# Nanobody mutations at the interface with Os04g0348600

The target was the Os04g0348600 protein from Oryza, or possibly one domain of it.

Target sequence: MAQRVGHSADGVFVMIVDEDKSHANFARGMLSSLNFHVIVYSSPVNALVFLENNAQDVAVVLAAVDMKQLSGFQFLEAARVKRQDLQVISK

Starting nanobody (numbered sequentially, like the target): QVKLEESGGGLVQAGRSLRLSCAASEHTFSSYVMGWFRQAPGKERESVAVITPSGGIISYADSVKGRFTISRDNAKKTLYLQMNSLKPEDTAVYYCAAFDANDPDSDSWGQGTQVTVSS

The two are predicted to dock like this:
């Protein structure tokens, strides 16, 4: 299930994608404490569904490299189909 | 849980093509993210290709990019994998998978179909 925080009029989010839920929650807490609006997905395939419908709402993606449903490289390349200018940071 | 049945595997020579099919039994097939995965002997299962419900986003493993094409026919509840220019390293059991965006505990997997590519 997607964790969507912030519904602000600026409509721009940092998306975190990491199958390790504790790592994803830690990153969410850190970014939120720095006043970023954050969306968290523990499922990269579900994150792709969100991007298919809402790519304009995401400015930056932080994706884990080692994911089972698809690799971080597969995810990031796929995400850029909807947003070629998407800022992407892998860990 | 959706029931998935793969078909189309077999023994082929390197450089040739195969087309895999996956028939789904679920009326809500069109709402699933679908994927092909493969597992070679002694290796972990890896994602080969993934396609979103609308087909608007498709992802491929680097090792198959430009050679394999995933597609879906939502009316027929069928997923396809066209595998061109097959190489011996493509030898594996290929699995069809369905992922429900609204129920992450409901991932469904087929039994697998063997693809063997001889040099």
């Amino acid at each position: 299930m997607a964790q969507r925080v912030g519904h602000s009029a600026d409509g721009v989010f940092v998306m975190i994608v990491d199958e390790d839920k504790s790592h994803a929650n830690f990153a969410r807490g850190m970014l939120s404490s720095l006043n970023f609006h954050v969306i968290v997905y523990s499922s990269p395939v579900n994150a792709l569904v969100f991007l298919e419908n809402n790519a304009q709402d995401v400015a930056v993606v932080l994706a884990a490299v080692d994911m089972k449903q698809l690799s971080g490289f597969q995810f990031l390349e796929a995400a850029r189909v909807k947003r070629q200018d998407l800022q992407v940071i892998s860990k | 849980q959706v029931k998935l049945e793969e078909s189309g595997g077999g023994l082929v020579q390197a450089g040739r093509s195969l087309r895999l099919s996956c028939a789904a039994s679920e009326h809500t097939f069109s709402s699933y993210v679908m994927g092909w995965f493969r597992q070679a002997p002694g290796k972990e299962r890896e994602s080969v290709a993934v396609i979103t419900p609308s087909g608007g986003i498709i992802s491929y493993a680097d090792s198959v990019k430009g050679r394999f094409t995933i597609s879906r026919d939502n009316a027929k509840k069928t997923l396809y994998l066209q595998m061109n220019s097959l190489k011996p390293e493509d030898t594996a059991v290929y699995y069809c998978a369905a992922f429900d965006a609204n129920d992450p505990d409901s991932d469904s997997w087929g039994q697998g179909t063997q693809v063997t590519v001889s040099s």

All structures and effects described here are unverified predictions from a structural model, not measurements.

## CDR3 and CDR2

The first variant combined Phe99Met and Asp107Glu in CDR3. Phe99 had rested against target Val45 and Gln69, while Asp107 only grazed that glutamine. Put simply, the pair was predicted to make the binder stick less tightly than the starting design, which remained the incumbent. The variant could not be placed reliably; flexible methionine may have substituted poorly for a flat ring.

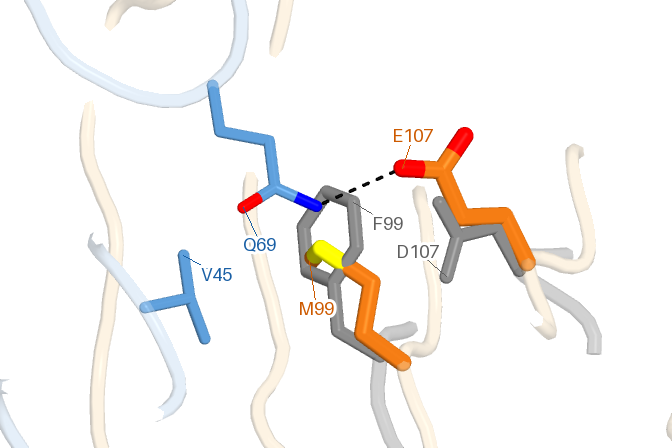
Phe99Met and Asp107Glu with target Val45 and Gln69; close-ups show old side chains in gray, new ones in orange and target residues in blue. Dashes in these pictures mark polar contacts in a single prediction; some don't hold up in repeat predictions, and the text doesn't count them.

Gly55Asp, at a CDR2 position that brushed target Glu52, was paired with Phe99Val, which removed the same ring. These mutations seemed to diminish predicted affinity and were dropped. No dependable pose emerged. Valine may have been too short, or aspartate repelled by target Glu52.

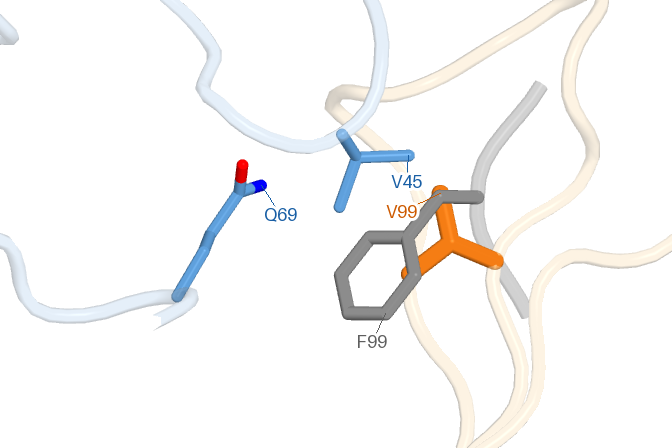
Phe99Val with target Val45 and Gln69.

Gly55Arg replaced that glycine again, alongside Ser59Asp, whose CDR2 serine had hydrogen-bonded to the backbone of target Gln74. Predicted affinity turned out lower, and neither was kept. The binding mode became uncertain. With both charges having fared poorly at binder position 55, the turn may need glycine's flexibility, although neither was tested alone.

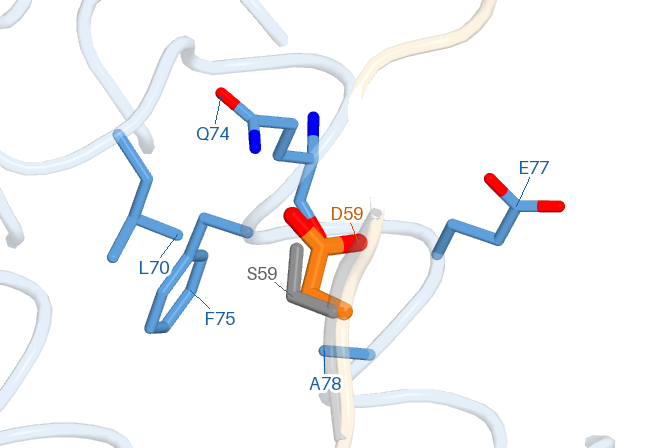
Ser59Asp, overlaid on the earlier design's pose, with target Leu70, Gln74, Phe75, Glu77 and Ala78.

## CDR2 and neighboring CDR1

Gly56Glu added a side chain where the binder's backbone had hydrogen-bonded to target Glu52. In the model, the binder stuck about as tightly as before, so the incumbent stood. Glu56 formed a salt bridge with target Lys82 but lay near the like charge of target Glu52, and the effects plausibly cancelled.

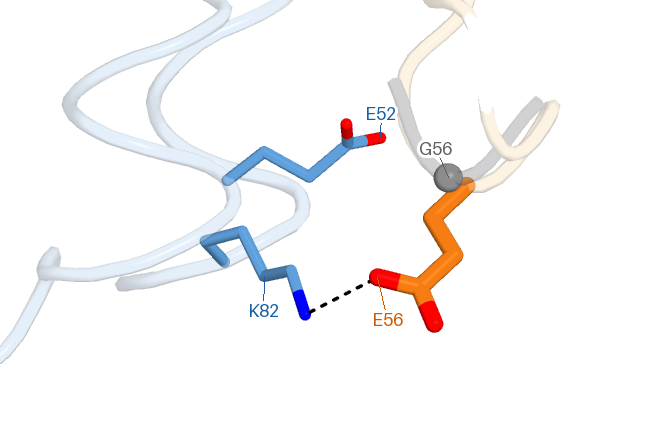
Gly56Glu with target Glu52 and Lys82.

Thr52Val and Ser54His removed two CDR2 hydroxyls that had hydrogen-bonded to target Glu52; the threonine also packed against it and target Leu48. The pair seemed to leave computed affinity intact and was not adopted. Val52 preserved the packing, while His54 leaned on the glutamate and bonded to it through its backbone, perhaps compensating.

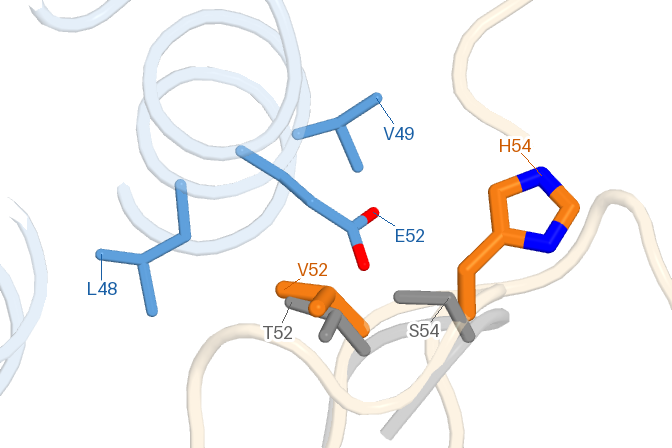
Thr52Val and Ser54His with target Leu48, Val49 and Glu52.

Ser59Pro replaced the serine bonded to the backbone of target Gln74. Modelled affinity came out lower, and the mutation was discarded. No convincing complex formed, possibly because proline, which lacks a backbone NH, distorted the binder's strand.

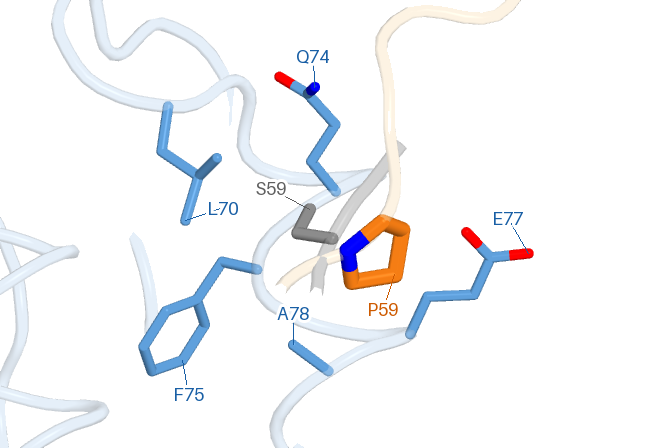
Ser59Pro with target Leu70, Gln74, Phe75, Glu77 and Ala78.

The next variant carried Val33Arg in CDR1 with Ile57Val and Ile58Phe in CDR2. Val33 had touched target Val45, Ile57 had covered target Leu48, Leu51, Glu52, Ala78 and Lys82, and Ile58 had scarcely reached target Ala78. The trio was predicted to loosen binding and was set aside. Its placement was unreliable; a charge against target Val45 or a shorter side chain at binder position 57 could each have contributed.

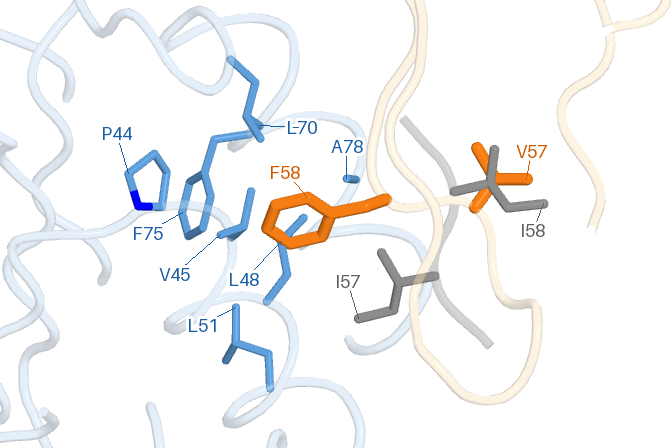
Ile57Val and Ile58Phe, overlaid on the earlier design's pose, with target residues including Leu48, Leu51 and Ala78.

Ile57Leu reshaped that broad contact, while Ser59Val removed the hydroxyl facing target Gln74. Together they seemed to enhance predicted affinity, and this variant became the incumbent. Leu57 lay against target Leu48, Glu52, Val81 and Lys82, and Val59 against target Leu70 and Gln74. Nonpolar packing probably suited this largely hydrophobic patch better than the lost hydrogen bond had, although the credit could not be divided.

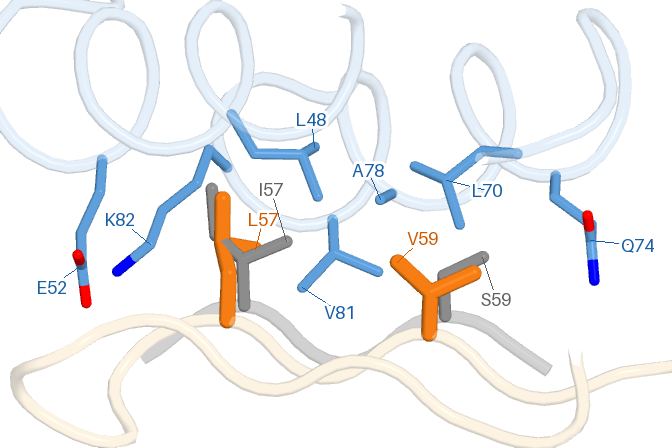
Ile57Leu and Ser59Val with target residues including Leu48, Leu70, Gln74 and Val81.

Val33Leu enlarged the residue touching target Val45, and Gly56Tyr put a ring where the backbone had bonded to target Glu52. Computed affinity turned out far lower, so both were rejected. The model found no trustworthy arrangement, and either larger side chain might have crowded the interface.

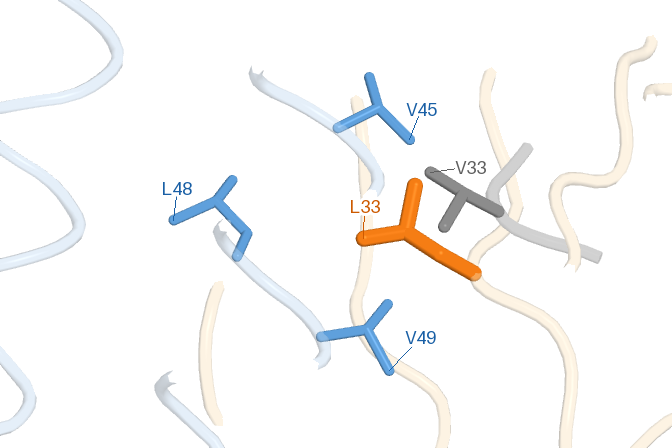
Val33Leu with target Val45, Leu48 and Val49.

## Loops around the target's Glu52 helix

Ser54Arg and Gly56Glu altered two CDR2 residues bonded to target Glu52, while Ala101Tyr enlarged a CDR3 residue that barely met target Asn46. Put simply, the three were predicted to make the binder stick more tightly, and all were carried forward. Arg54 hydrogen-bonded to target Glu52 and Asn53, and Glu56 bridged to target Lys82, though each also lay near a like charge. Tyr101 bonded to target Tyr41 and packed against it, Asn46 and Val49. Since Gly56Glu alone had been neutral earlier, the arginine, the tyrosine or the combination probably supplied the gain.

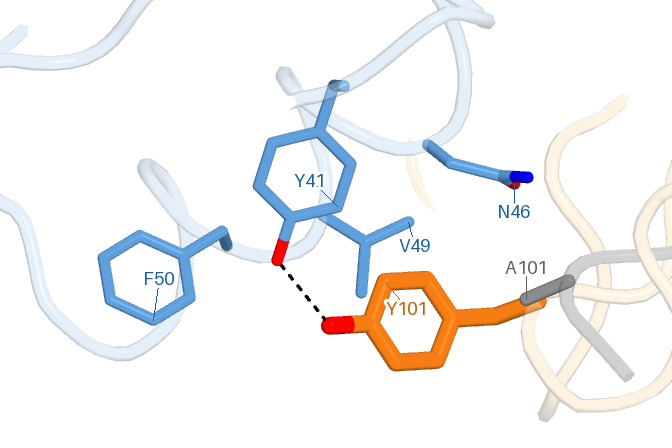
Ala101Tyr with target Tyr41, Asn46, Val49 and Phe50.

Asp107Pro changed a CDR3 residue with no persistent target contact in the incumbent. It seemed to enhance modelled affinity greatly and was retained. Pro107 made no steady contact either, but binder Leu57 gained target Ala78, and binder Val59 gained target Leu48 and Phe75. Two like-charge encounters disappeared, as did a hydrogen bond to target Gln74. Local contacts did not explain the gain; proline may have stiffened CDR3 in a favorable shape.

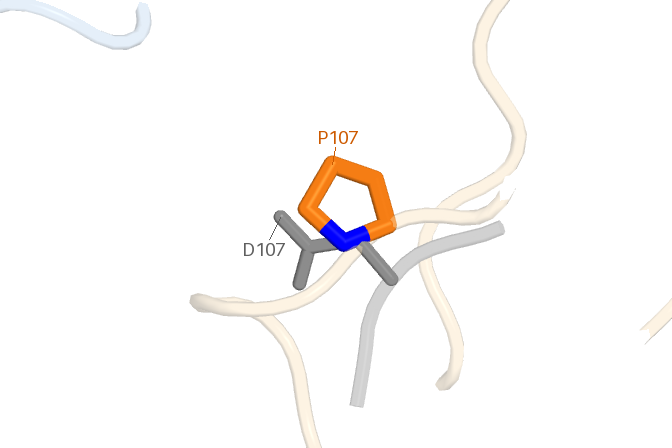
Asp107Pro, with no target residue near enough to be drawn.

Thr52Val and Arg54Asn replaced the threonine against target Leu48 and Glu52 and the arginine bonded to target Glu52 and Asn53. Predicted affinity proved lower, leaving the incumbent in place. Val52 packed without a hydrogen bond, Asn54 did not reach target Asn53, and binder Gly55 and Glu56 lost their backbone bonds to target Glu52. As valine had been tolerated earlier, losing the long arginine was the likelier cause.

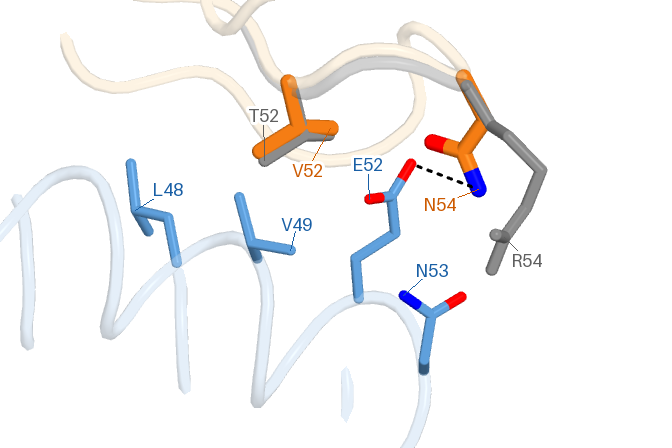
Arg54Asn and Thr52Val with target Leu48, Val49, Glu52 and Asn53.

Glu56Asn, Leu57Ile and Phe99Ser changed, respectively, the salt bridge to target Lys82, the packing from target Leu48 to Lys82, and the ring against target Val45 and Gln69. The binder was predicted to stick much less tightly, and none was kept. The bridge vanished, Ile57 missed target Leu48, and Ser99 hardly touched target Val45. Losing the ring probably mattered, since every variant lacking it had declined, although always alongside other mutations.

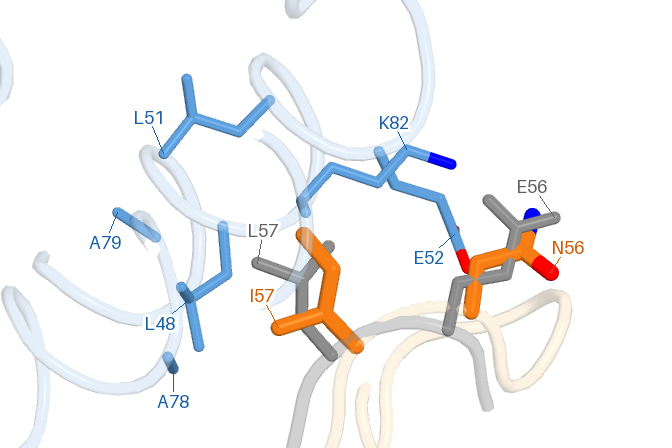
Leu57Ile and Glu56Asn with target residues including Leu48, Glu52 and Lys82.

Thr52Arg alone replaced the small residue nestled against target Leu48 and Glu52. It seemed to diminish computed affinity sharply and was abandoned. No credible pose remained. Despite the nearby negative charge, arginine was probably too long for a site that had accepted threonine and valine.

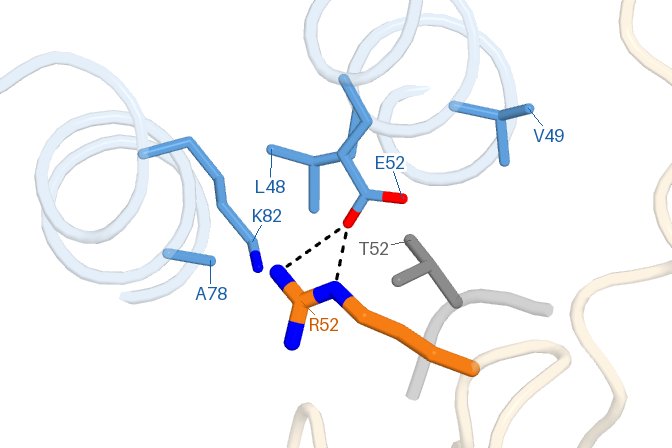
Thr52Arg with target residues including Leu48, Val49 and Glu52.

## The CDR3 tip and the CDR2 turn

Pro104Gly removed a CDR3 ring that had packed against target Ser43 and Asn46 while its backbone bonded to target Gln69. Modelled affinity turned out far lower, and proline stayed. Gly104 held no steady contact, and framework Ser47 and Lys65 lost hydrogen bonds to target Gln69 and Gln74, respectively. Proline likely provided both packing and loop rigidity.

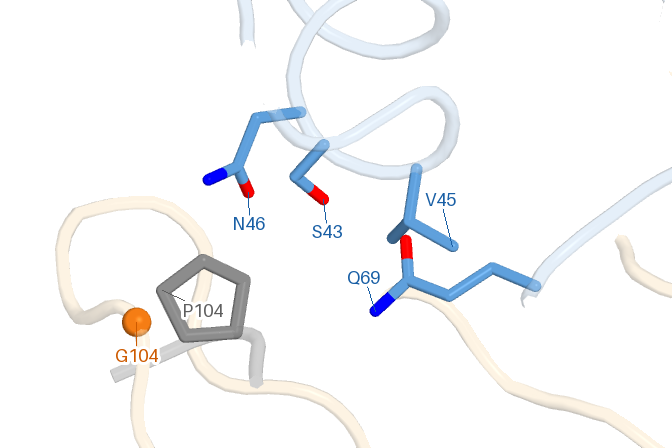
Pro104Gly with target Ser43, Val45, Asn46 and Gln69.

Arg54Ser, Glu56Gly and Leu57Ile restored the starting residues where the incumbent touched target Glu52, Asn53, Lys82 and the adjacent hydrophobic patch. Put simply, the reversions were expected to make the binder stick less tightly, and were not adopted. The bond to target Asn53 and the salt bridge were lost, and binder Val59 slipped off target Phe75. The incumbent's CDR2 residues therefore appeared to help as a group.

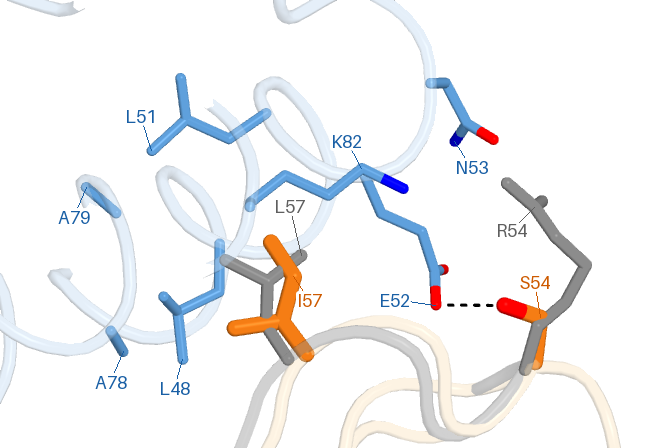
Leu57Ile and Arg54Ser with target residues including Leu48, Glu52, Asn53 and Lys82.

Thr52Lys, Arg54His and Pro104Ser replaced both the threonine and arginine bonded to target Glu52 and the proline against target Ser43 and Asn46. They seemed to reduce predicted affinity greatly, and the incumbent was kept. The complex could not be modelled with confidence. A long cation at binder position 52 and loss of Pro104 both echoed damaging single mutations, so either might have sufficed.

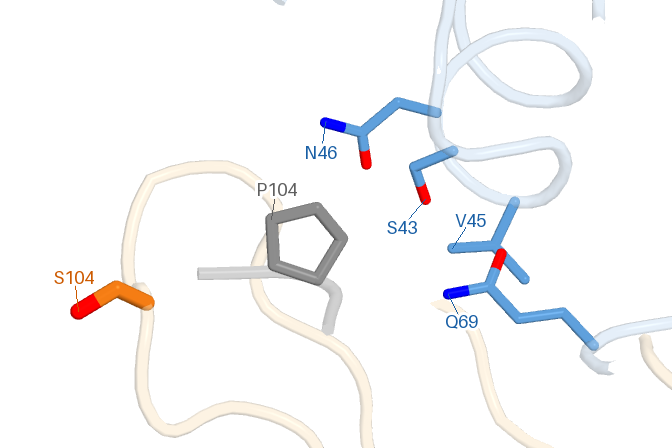
Pro104Ser, overlaid on the earlier design's pose, with target Ser43, Val45, Asn46 and Gln69.

## What the predictions favor

The best design carried Ser54Arg, Gly56Glu, Ile57Leu, Ser59Val, Ala101Tyr and Asp107Pro. It was predicted to bind far better than the start, with a confidently modelled interface.

Final sequence: QVKLEESGGGLVQAGRSLRLSCAASEHTFSSYVMGWFRQAPGKERESVAVITPRGELIVYADSVKGRFTISRDNAKKTLYLQMNSLKPEDTAVYYCAAFDYNDPDSPSWGQGTQVTVSS

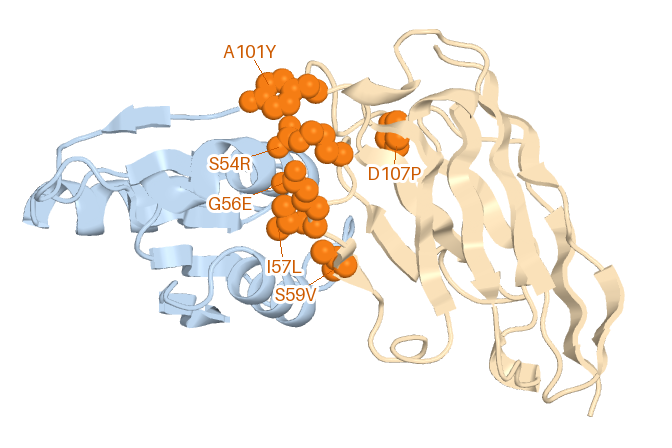
The final complex, with the target in pale blue, the binder in pale orange and side chains differing from the start as orange spheres.

In CDR2, the predictions favored aliphatic side chains, Leu57 and Val59, over the target patch of Leu48, Leu51, Leu70, Phe75 and Ala78. They favored surrounding target Glu52 with compact Thr52 and a hydrogen-bonding turn of Arg54, Gly55 and Glu56, which also reached target Asn53 and Lys82.

Elsewhere, the preferred binder kept small Val33 and aromatic Phe99 against target Val45, with Tyr101 over target Asn46 and Val49. Its Pro104 met target Ser43, Asn46 and Gln69, while Pro107 apparently helped indirectly. Framework Ser47, Asp62 and Lys65 supplied polar contacts to target Gln69, Gln74 and Glu77.

The clearest things to avoid, according to single mutations, were a long cation at binder position 52, proline at 59 and loss of Pro104. Combined mutations argued more tentatively against larger residues at binder position 33, charges at 55 and removal of the Phe99 ring.